Interviewer: How does a nanobody grip a surface where acidic and basic side chains sit among hydrophobic ones and exposed backbone? That is the problem posed by this site on a phosphoribosyltransferase domain-containing protein from Pseudonocardiaceae.

The target sequence is: MLADLVVPIALAEQSKQFAHELRQYKDGRDDIRRRLYIGLTAVLAEFLRLHERCLAVAAGVEVFERVTYVPSTRSRQPHPLVRMLDEAILQTKSRFVQVLEPRKGTSADRVVVADRFSVRQDVAGLSILLVDDVWTTGSRMQSASVALKNAGAAKVVGLVLGRWFDDDYPPARAYLRNAKAEPFDWGRCCLGRSGLGRC

The starting nanobody is: QVQLVESGGGLVQPGGSLRLSCVASGFTFDVLMINWFRQAPGKEREFVAGVRWRTNDPYYADSVKGRFTVSRDDAKNTVYLQMNSLKPEDTGVYYCKRIGLNNADDLWGQGTQVTVSS

Designer: Every structure and every conclusion about binding here comes from computational prediction, with nothing measured. Numbering runs sequentially along each chain, without an antibody scheme.

The site is largely loops, with some helix and strand. In the starting model, the binder's Arg52, Lys97 and Asp106 form salt bridges with the target's Glu65, Asp122 and Arg66, respectively. Framework residues Phe37 and Phe47 rest against the target's Asp122 and Ala124, while CDR3 reaches to the helix around its Ser94. Each step is compared with the parent, the best design so far.

Interviewer: What does Y59V do in the binder's CDR2?

Designer: Predicted binding is essentially unchanged. Tyr59 lies against the target's Gly125, whereas valine only grazes Gly125 and Ala154. The aromatic ring seems dispensable, but removing it brings no advantage, so the parent stays.

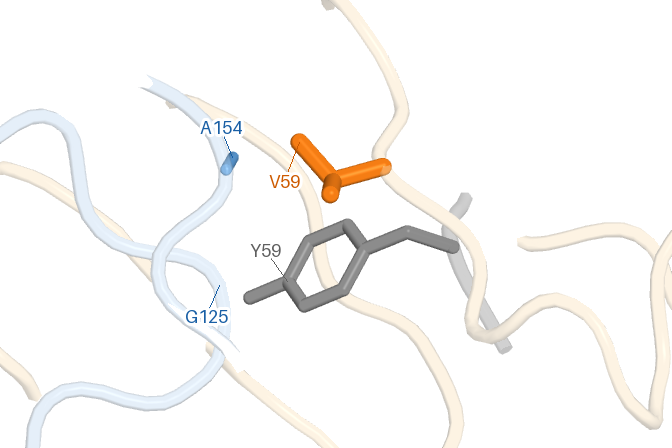
Y59V near the target's Gly125 and Ala154, with the old side chain gray, the new one orange and target residues blue. Each close-up shows one of several predicted models, with close polar atoms joined by dashes; the text goes by what most predictions agree on, which may be fewer bonds.

Interviewer: And R54S, in the same loop?

Designer: Predicted affinity is lower. Arg54 only brushes the target's Glu62, and the serine variant has no reliable placement. Such light contact explains little, though a positive charge near that glutamate may help even at a distance.

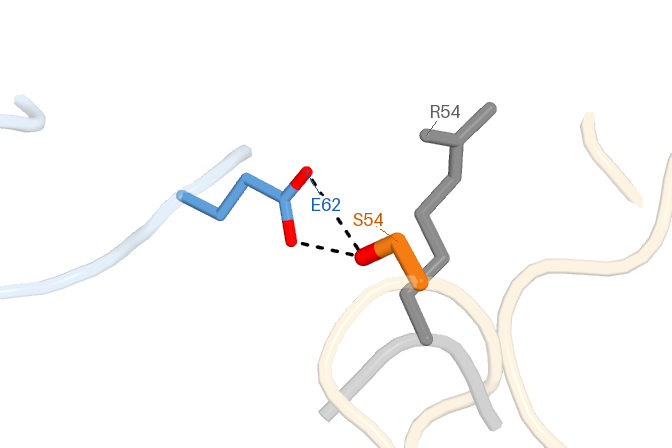
R54S beside the target's Glu62.

Interviewer: What about Y59A together with N102Y in CDR3?

Designer: The pair greatly reduces predicted binding. In the parent, Tyr59 meets the target's Gly125 and Asn102 meets its Ser94; the variant's position is uncertain. Stripping one side chain could cost contact and enlarging the other could cause crowding, but the effects cannot be separated.

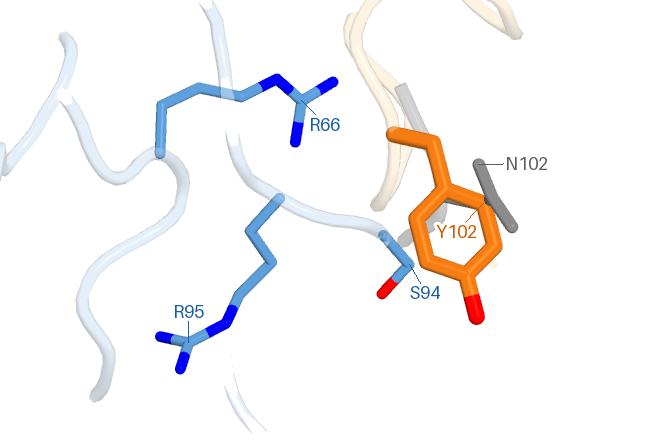
N102Y, overlaid on the parent's pose, with the target's Arg66, Ser94 and Arg95.

Interviewer: How does N103W fare, one residue along?

Designer: Predicted affinity is much lower. Asn103 nestles against the target's Arg66 and Val97, makes a backbone-to-backbone hydrogen bond with Ser94, and hydrogen-bonds to the backbone of Phe96. Tryptophan yields no dependable model. Its rigid double ring may be hard to fit where the chains approach so closely.

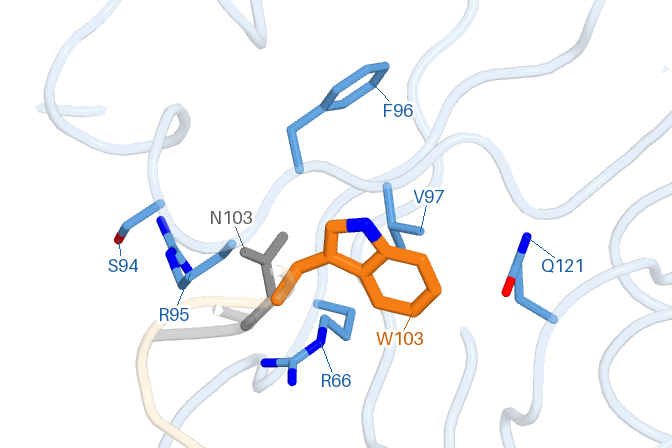
N103W among the target's Arg66, Ser94, Arg95, Phe96 and Val97.

Interviewer: And N103D?

Designer: Here too, predicted binding is sharply reduced, and the complex is poorly defined. Aspartate is about the size of asparagine, so bulk is an unlikely cause. It replaces a hydrogen-bond donor with a negative charge, which would suit the backbone carbonyls around the target's Phe96 poorly.

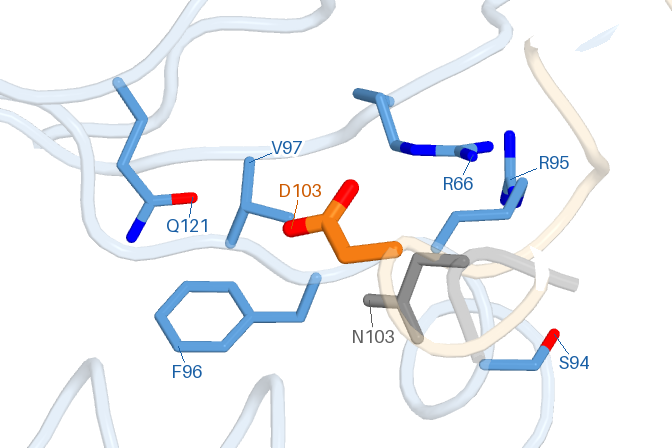
N103D, overlaid on the parent's pose, with the target's Arg66, Ser94, Phe96 and Val97.

Interviewer: What happens with I99V, also in CDR3?

Designer: This substitution lowers predicted affinity. Ile99 touches the target's Leu126, and the valine variant cannot be placed with confidence. Valine keeps the branching but is a carbon shorter, so it may fill this hydrophobic spot less well.

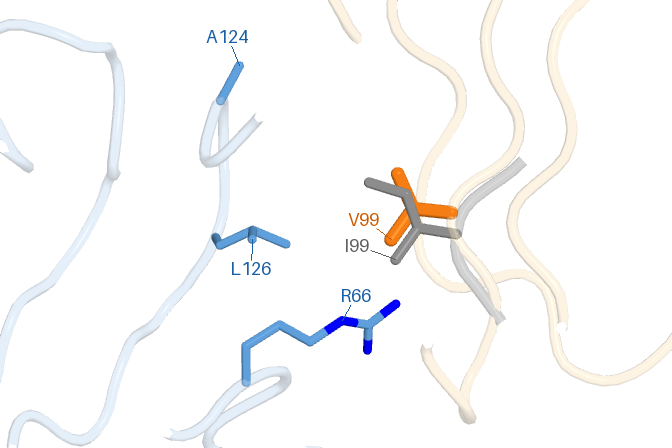
I99V near the target's Arg66, Ala124 and Leu126.

Interviewer: What does M33L do in CDR1?

Designer: Predicted binding is greatly improved, and this becomes the parent. Met33 spreads across the target's Glu65, Gly125 and Leu126, while Leu33 concentrates on Leu126. The binder's Ile99 also loosens its contact with Leu126. Those losses don't explain the gain; perhaps the less flexible leucine fits that hydrophobic side chain more snugly.

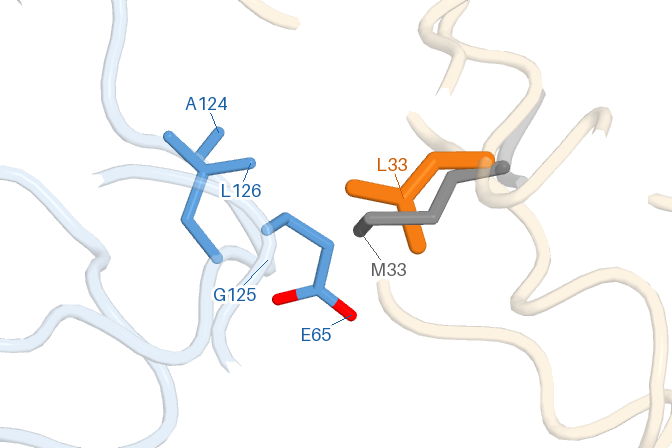
M33L with the target's Glu65, Ala124, Gly125 and Leu126.

Interviewer: With Leu33 in place, what about I99E?

Designer: Predicted affinity is far lower. Ile99 now only skims the target's Arg66 and Leu126, and glutamate leaves the binding mode unresolved. A nearby arginine does not guarantee a salt bridge, and a carboxylate may be costly to shield from water beside a leucine.

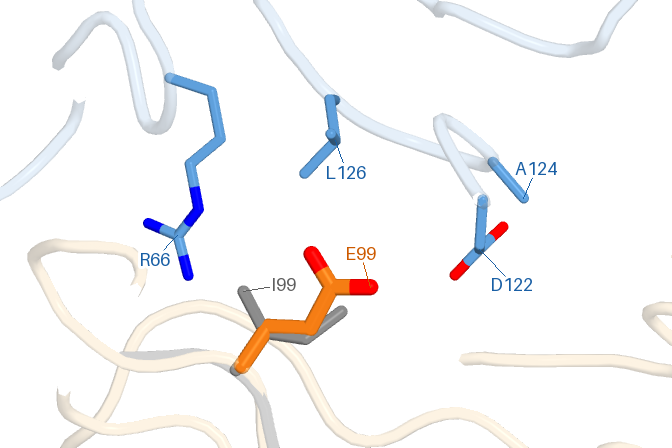
I99E, overlaid on the parent's pose, with the target's Arg66, Asp122 and Leu126.

Interviewer: And N102L?

Designer: It brings a large reduction in predicted binding. Asn102 sits against the target's Ser94, and no trustworthy arrangement emerges with leucine. The side chains are similar in size, which suggests that polarity matters, either for facing the serine or for shaping CDR3.

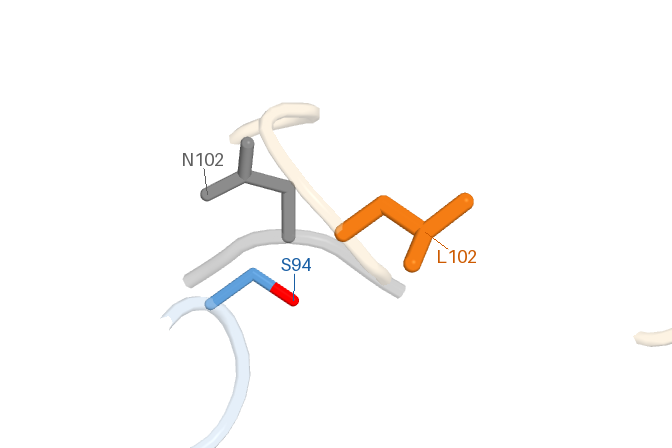
N102L beside the target's Ser94.

Interviewer: How does Y59W compare with the parent?

Designer: Its predicted affinity is lower. Tryptophan lies against the target's Gly125 just as tyrosine does, and the binder's Ile99 regains contact with Leu126. The contacts don't account for the drop. Since valine is tolerated earlier, extra bulk seems to offer nothing here.

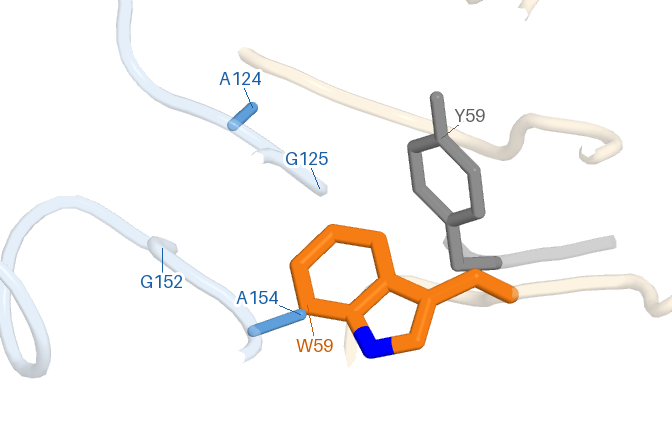
Y59W near the target's Ala124, Gly125, Gly152 and Ala154.

Interviewer: What comes of G100E with L101D in CDR3?

Designer: Predicted binding is heavily reduced. In the parent, the backbone of Gly100 hydrogen-bonds to the target's Arg66, and Leu101 leans on its Arg95. The variant has no convincing pose despite those basic partners. Adjacent carboxylates may disturb the loop, or the leucine's nonpolar surface may be missed; either substitution could be responsible.

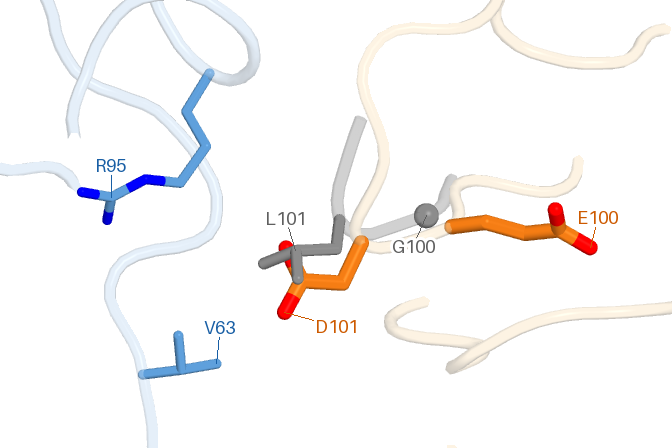
G100E and L101D, overlaid on the parent's pose, with the target's Val63 and Arg95.

Interviewer: And L32K with N35Y, both in CDR1?

Designer: Together they give much lower predicted affinity. Leu32 contacts the target's Val63 and Glu65, and Asn35 hydrogen-bonds to the backbone of its Ala124. The variant's placement is unclear. Tyrosine could be too large for that close approach, but this step cannot judge either substitution alone.

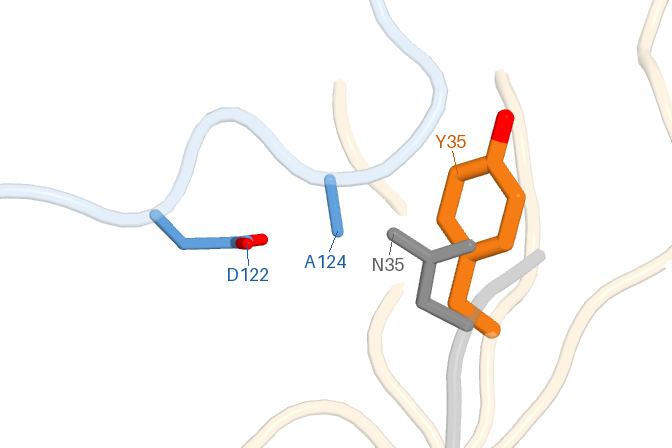
N35Y, overlaid on the parent's pose, with the target's Asp122 and Ala124.

Interviewer: What about N35I by itself?

Designer: Predicted binding is reduced. Isoleucine cannot make the side-chain hydrogen bond to the target's Ala124, and settles against Gly125 instead. The binder's Leu33 shifts from the target's Leu126 to Glu65, Arg52 loses its hydrogen bond to the Gly125 backbone, and Arg54 leaves Glu62. Phe37 and Phe47 gain contact with the target's Ala124 and Gly125, respectively, without making up the loss. I infer that Asn35 helps keep the surfaces aligned.

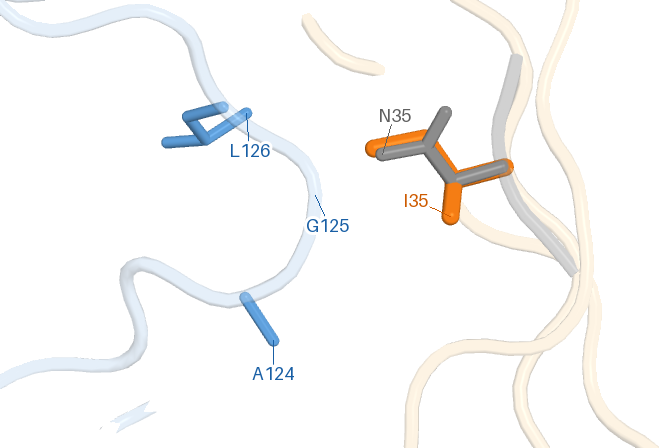
N35I, with the parent overlaid on the new pose, near the target's Ala124, Gly125 and Leu126.

Interviewer: How does R52Y go in CDR2?

Designer: Predicted affinity is far lower. Arg52 forms a salt bridge with the target's Glu65 and a hydrogen bond to the backbone of Gly125, whereas the tyrosine variant finds no well-defined position. A neutral ring cannot supply the charge pairing, which plausibly contributes to the loss.

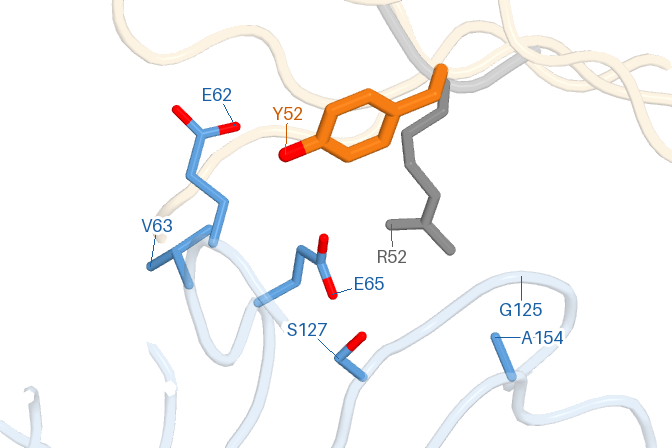
R52Y, overlaid on the parent's pose, with the target's Glu62, Glu65 and Gly125.

Interviewer: What do L101M and N102H do together?

Designer: They leave predicted binding about the same, so the parent stays. Met101 only grazes the target's Arg66 and Arg95, giving up leucine's firmer contact with Arg95. His102 stays against the target's Ser94 and adds a hydrogen bond to it. The binder's Asn103 gains hydrogen bonds to Arg66 and the Ser94 backbone, and trades Val97 for Arg95. Gains and losses may cancel, and histidine fits the idea that position 102 prefers a compact polar group.

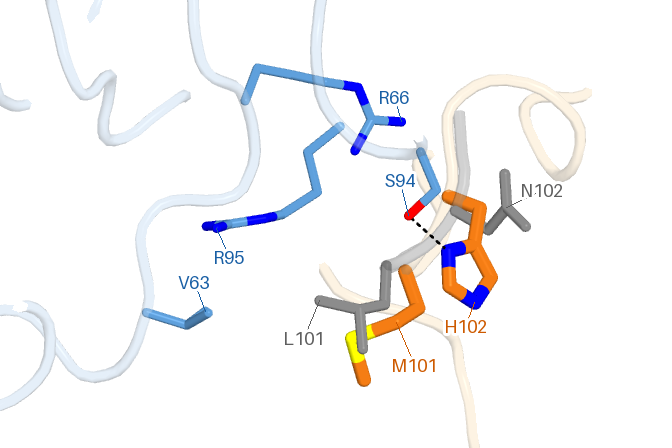
L101M and N102H with the target's Val63, Arg66, Ser94 and Arg95.

Interviewer: And N103K?

Designer: Predicted affinity is higher, making this the parent. Lysine keeps the hydrogen bonds to the backbone of the target's Ser94 and Phe96, lies along those residues instead of Arg66 and Val97, and reaches Asp86 to form a salt bridge. The binder's Ile99 also returns to the target's Leu126. A slender, positively charged donor seems to suit this spot, consistent with the results for tryptophan and aspartate.

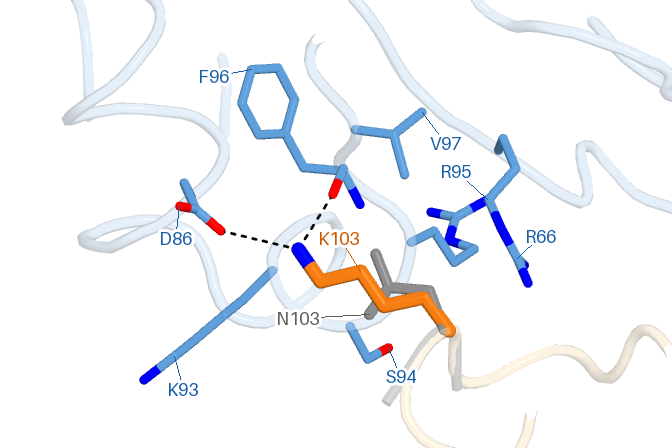
N103K with the target's Arg66, Asp86, Ser94, Phe96 and Val97.

Interviewer: What about L32A with D106G in CDR3?

Designer: Predicted binding is effectively unchanged, and neither is kept. Ala32 retains only a trace of leucine's contact with the target's Glu65, and Gly106 gives up the salt bridge with its Arg66. Meanwhile, the binder's Leu101 moves from the target's Arg95 to Val63 and Glu65, Lys103 picks up Val97, and Ile99 leaves Leu126. That rearrangement may compensate for the losses.

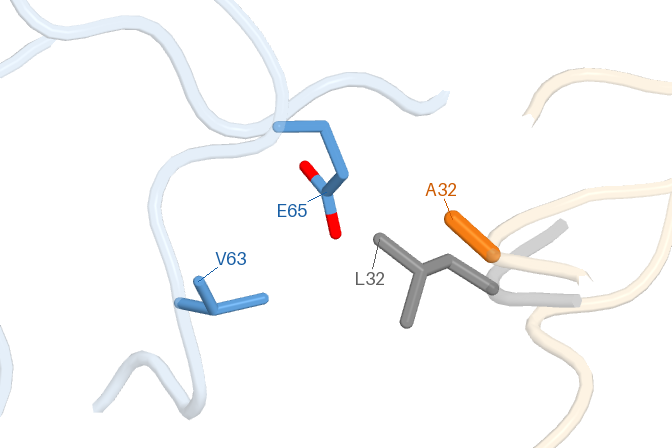
L32A beside the target's Val63 and Glu65.

Interviewer: And L32R with G100T?

Designer: This pair improves predicted binding and is carried forward. Where Leu32 simply rests against the target's Glu65, Arg32 adds salt bridges with Glu62 and Glu65. Thr100 preserves glycine's backbone hydrogen bond to the target's Arg66. The binder's Leu101 gains contact with Val63, and Ile99 loses Leu126. Charge pairing is an appealing explanation, but threonine may also steady the loop, and neither substitution is isolated.

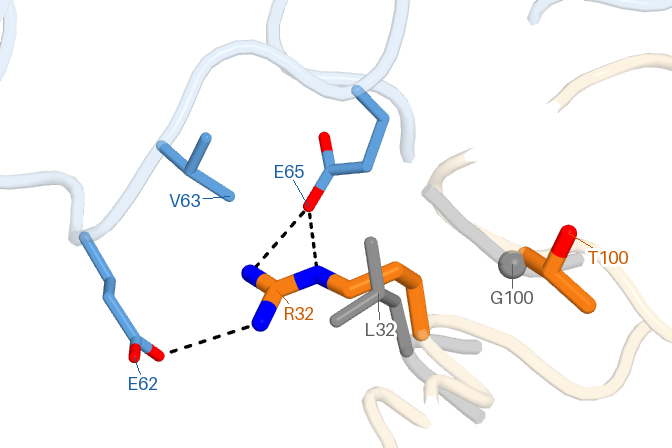
L32R and G100T with the target's Glu62, Val63 and Glu65.

Interviewer: Which design is best overall?

Designer: The one carrying L32R, M33L, G100T and N103K. Its predicted affinity is far higher than the starting nanobody's, and its interface is modelled with confidence.

Its sequence is: QVQLVESGGGLVQPGGSLRLSCVASGFTFDVRLINWFRQAPGKEREFVAGVRWRTNDPYYADSVKGRFTVSRDDAKNTVYLQMNSLKPEDTGVYYCKRITLNKADDLWGQGTQVTVSS

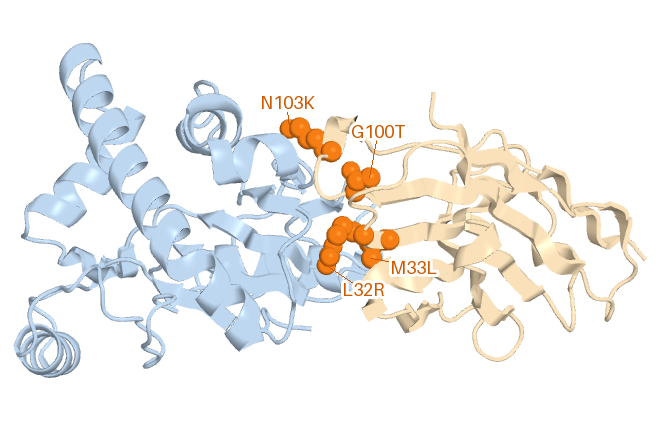
The final complex, with the target pale blue, the binder pale orange and side chains that differ from the start as orange spheres.

Interviewer: So what does this target want from a binder?

Designer: The predictions favor positive charges placed to reach its acidic residues. Lys103 pairs with the target's Asp86, Arg32 with Glu62 and Glu65, Arg54 with Glu62, and Lys97 with Asp122, although Lys97 is never varied. Arginine is also preferred to tyrosine at binder position 52, even though its early contacts are not evident in the final model.

Around the target's Leu126, they favor aliphatic side chains: leucine at binder position 33 and isoleucine at 99. Along its exposed backbone, they favor keeping hydrogen bonds, from Asn35 to Ala124 and from Lys103 to the stretch around Ser94 and Phe96. Binder position 102 appears to need a compact polar side chain, and the backbone at 100 keeps its bond to the target's Arg66 with glycine or threonine. Tyr59 can give way to valine, and Asp106 looks expendable, at least alongside L32A.

The predictions argue against acids at binder positions 99 and 103, or at 100 and 101 together, despite the target's nearby arginines. They also disfavor tryptophan at 59 or 103, shortening Ile99 or Arg54, and replacing Asn35 or Asn102 with an aliphatic side chain.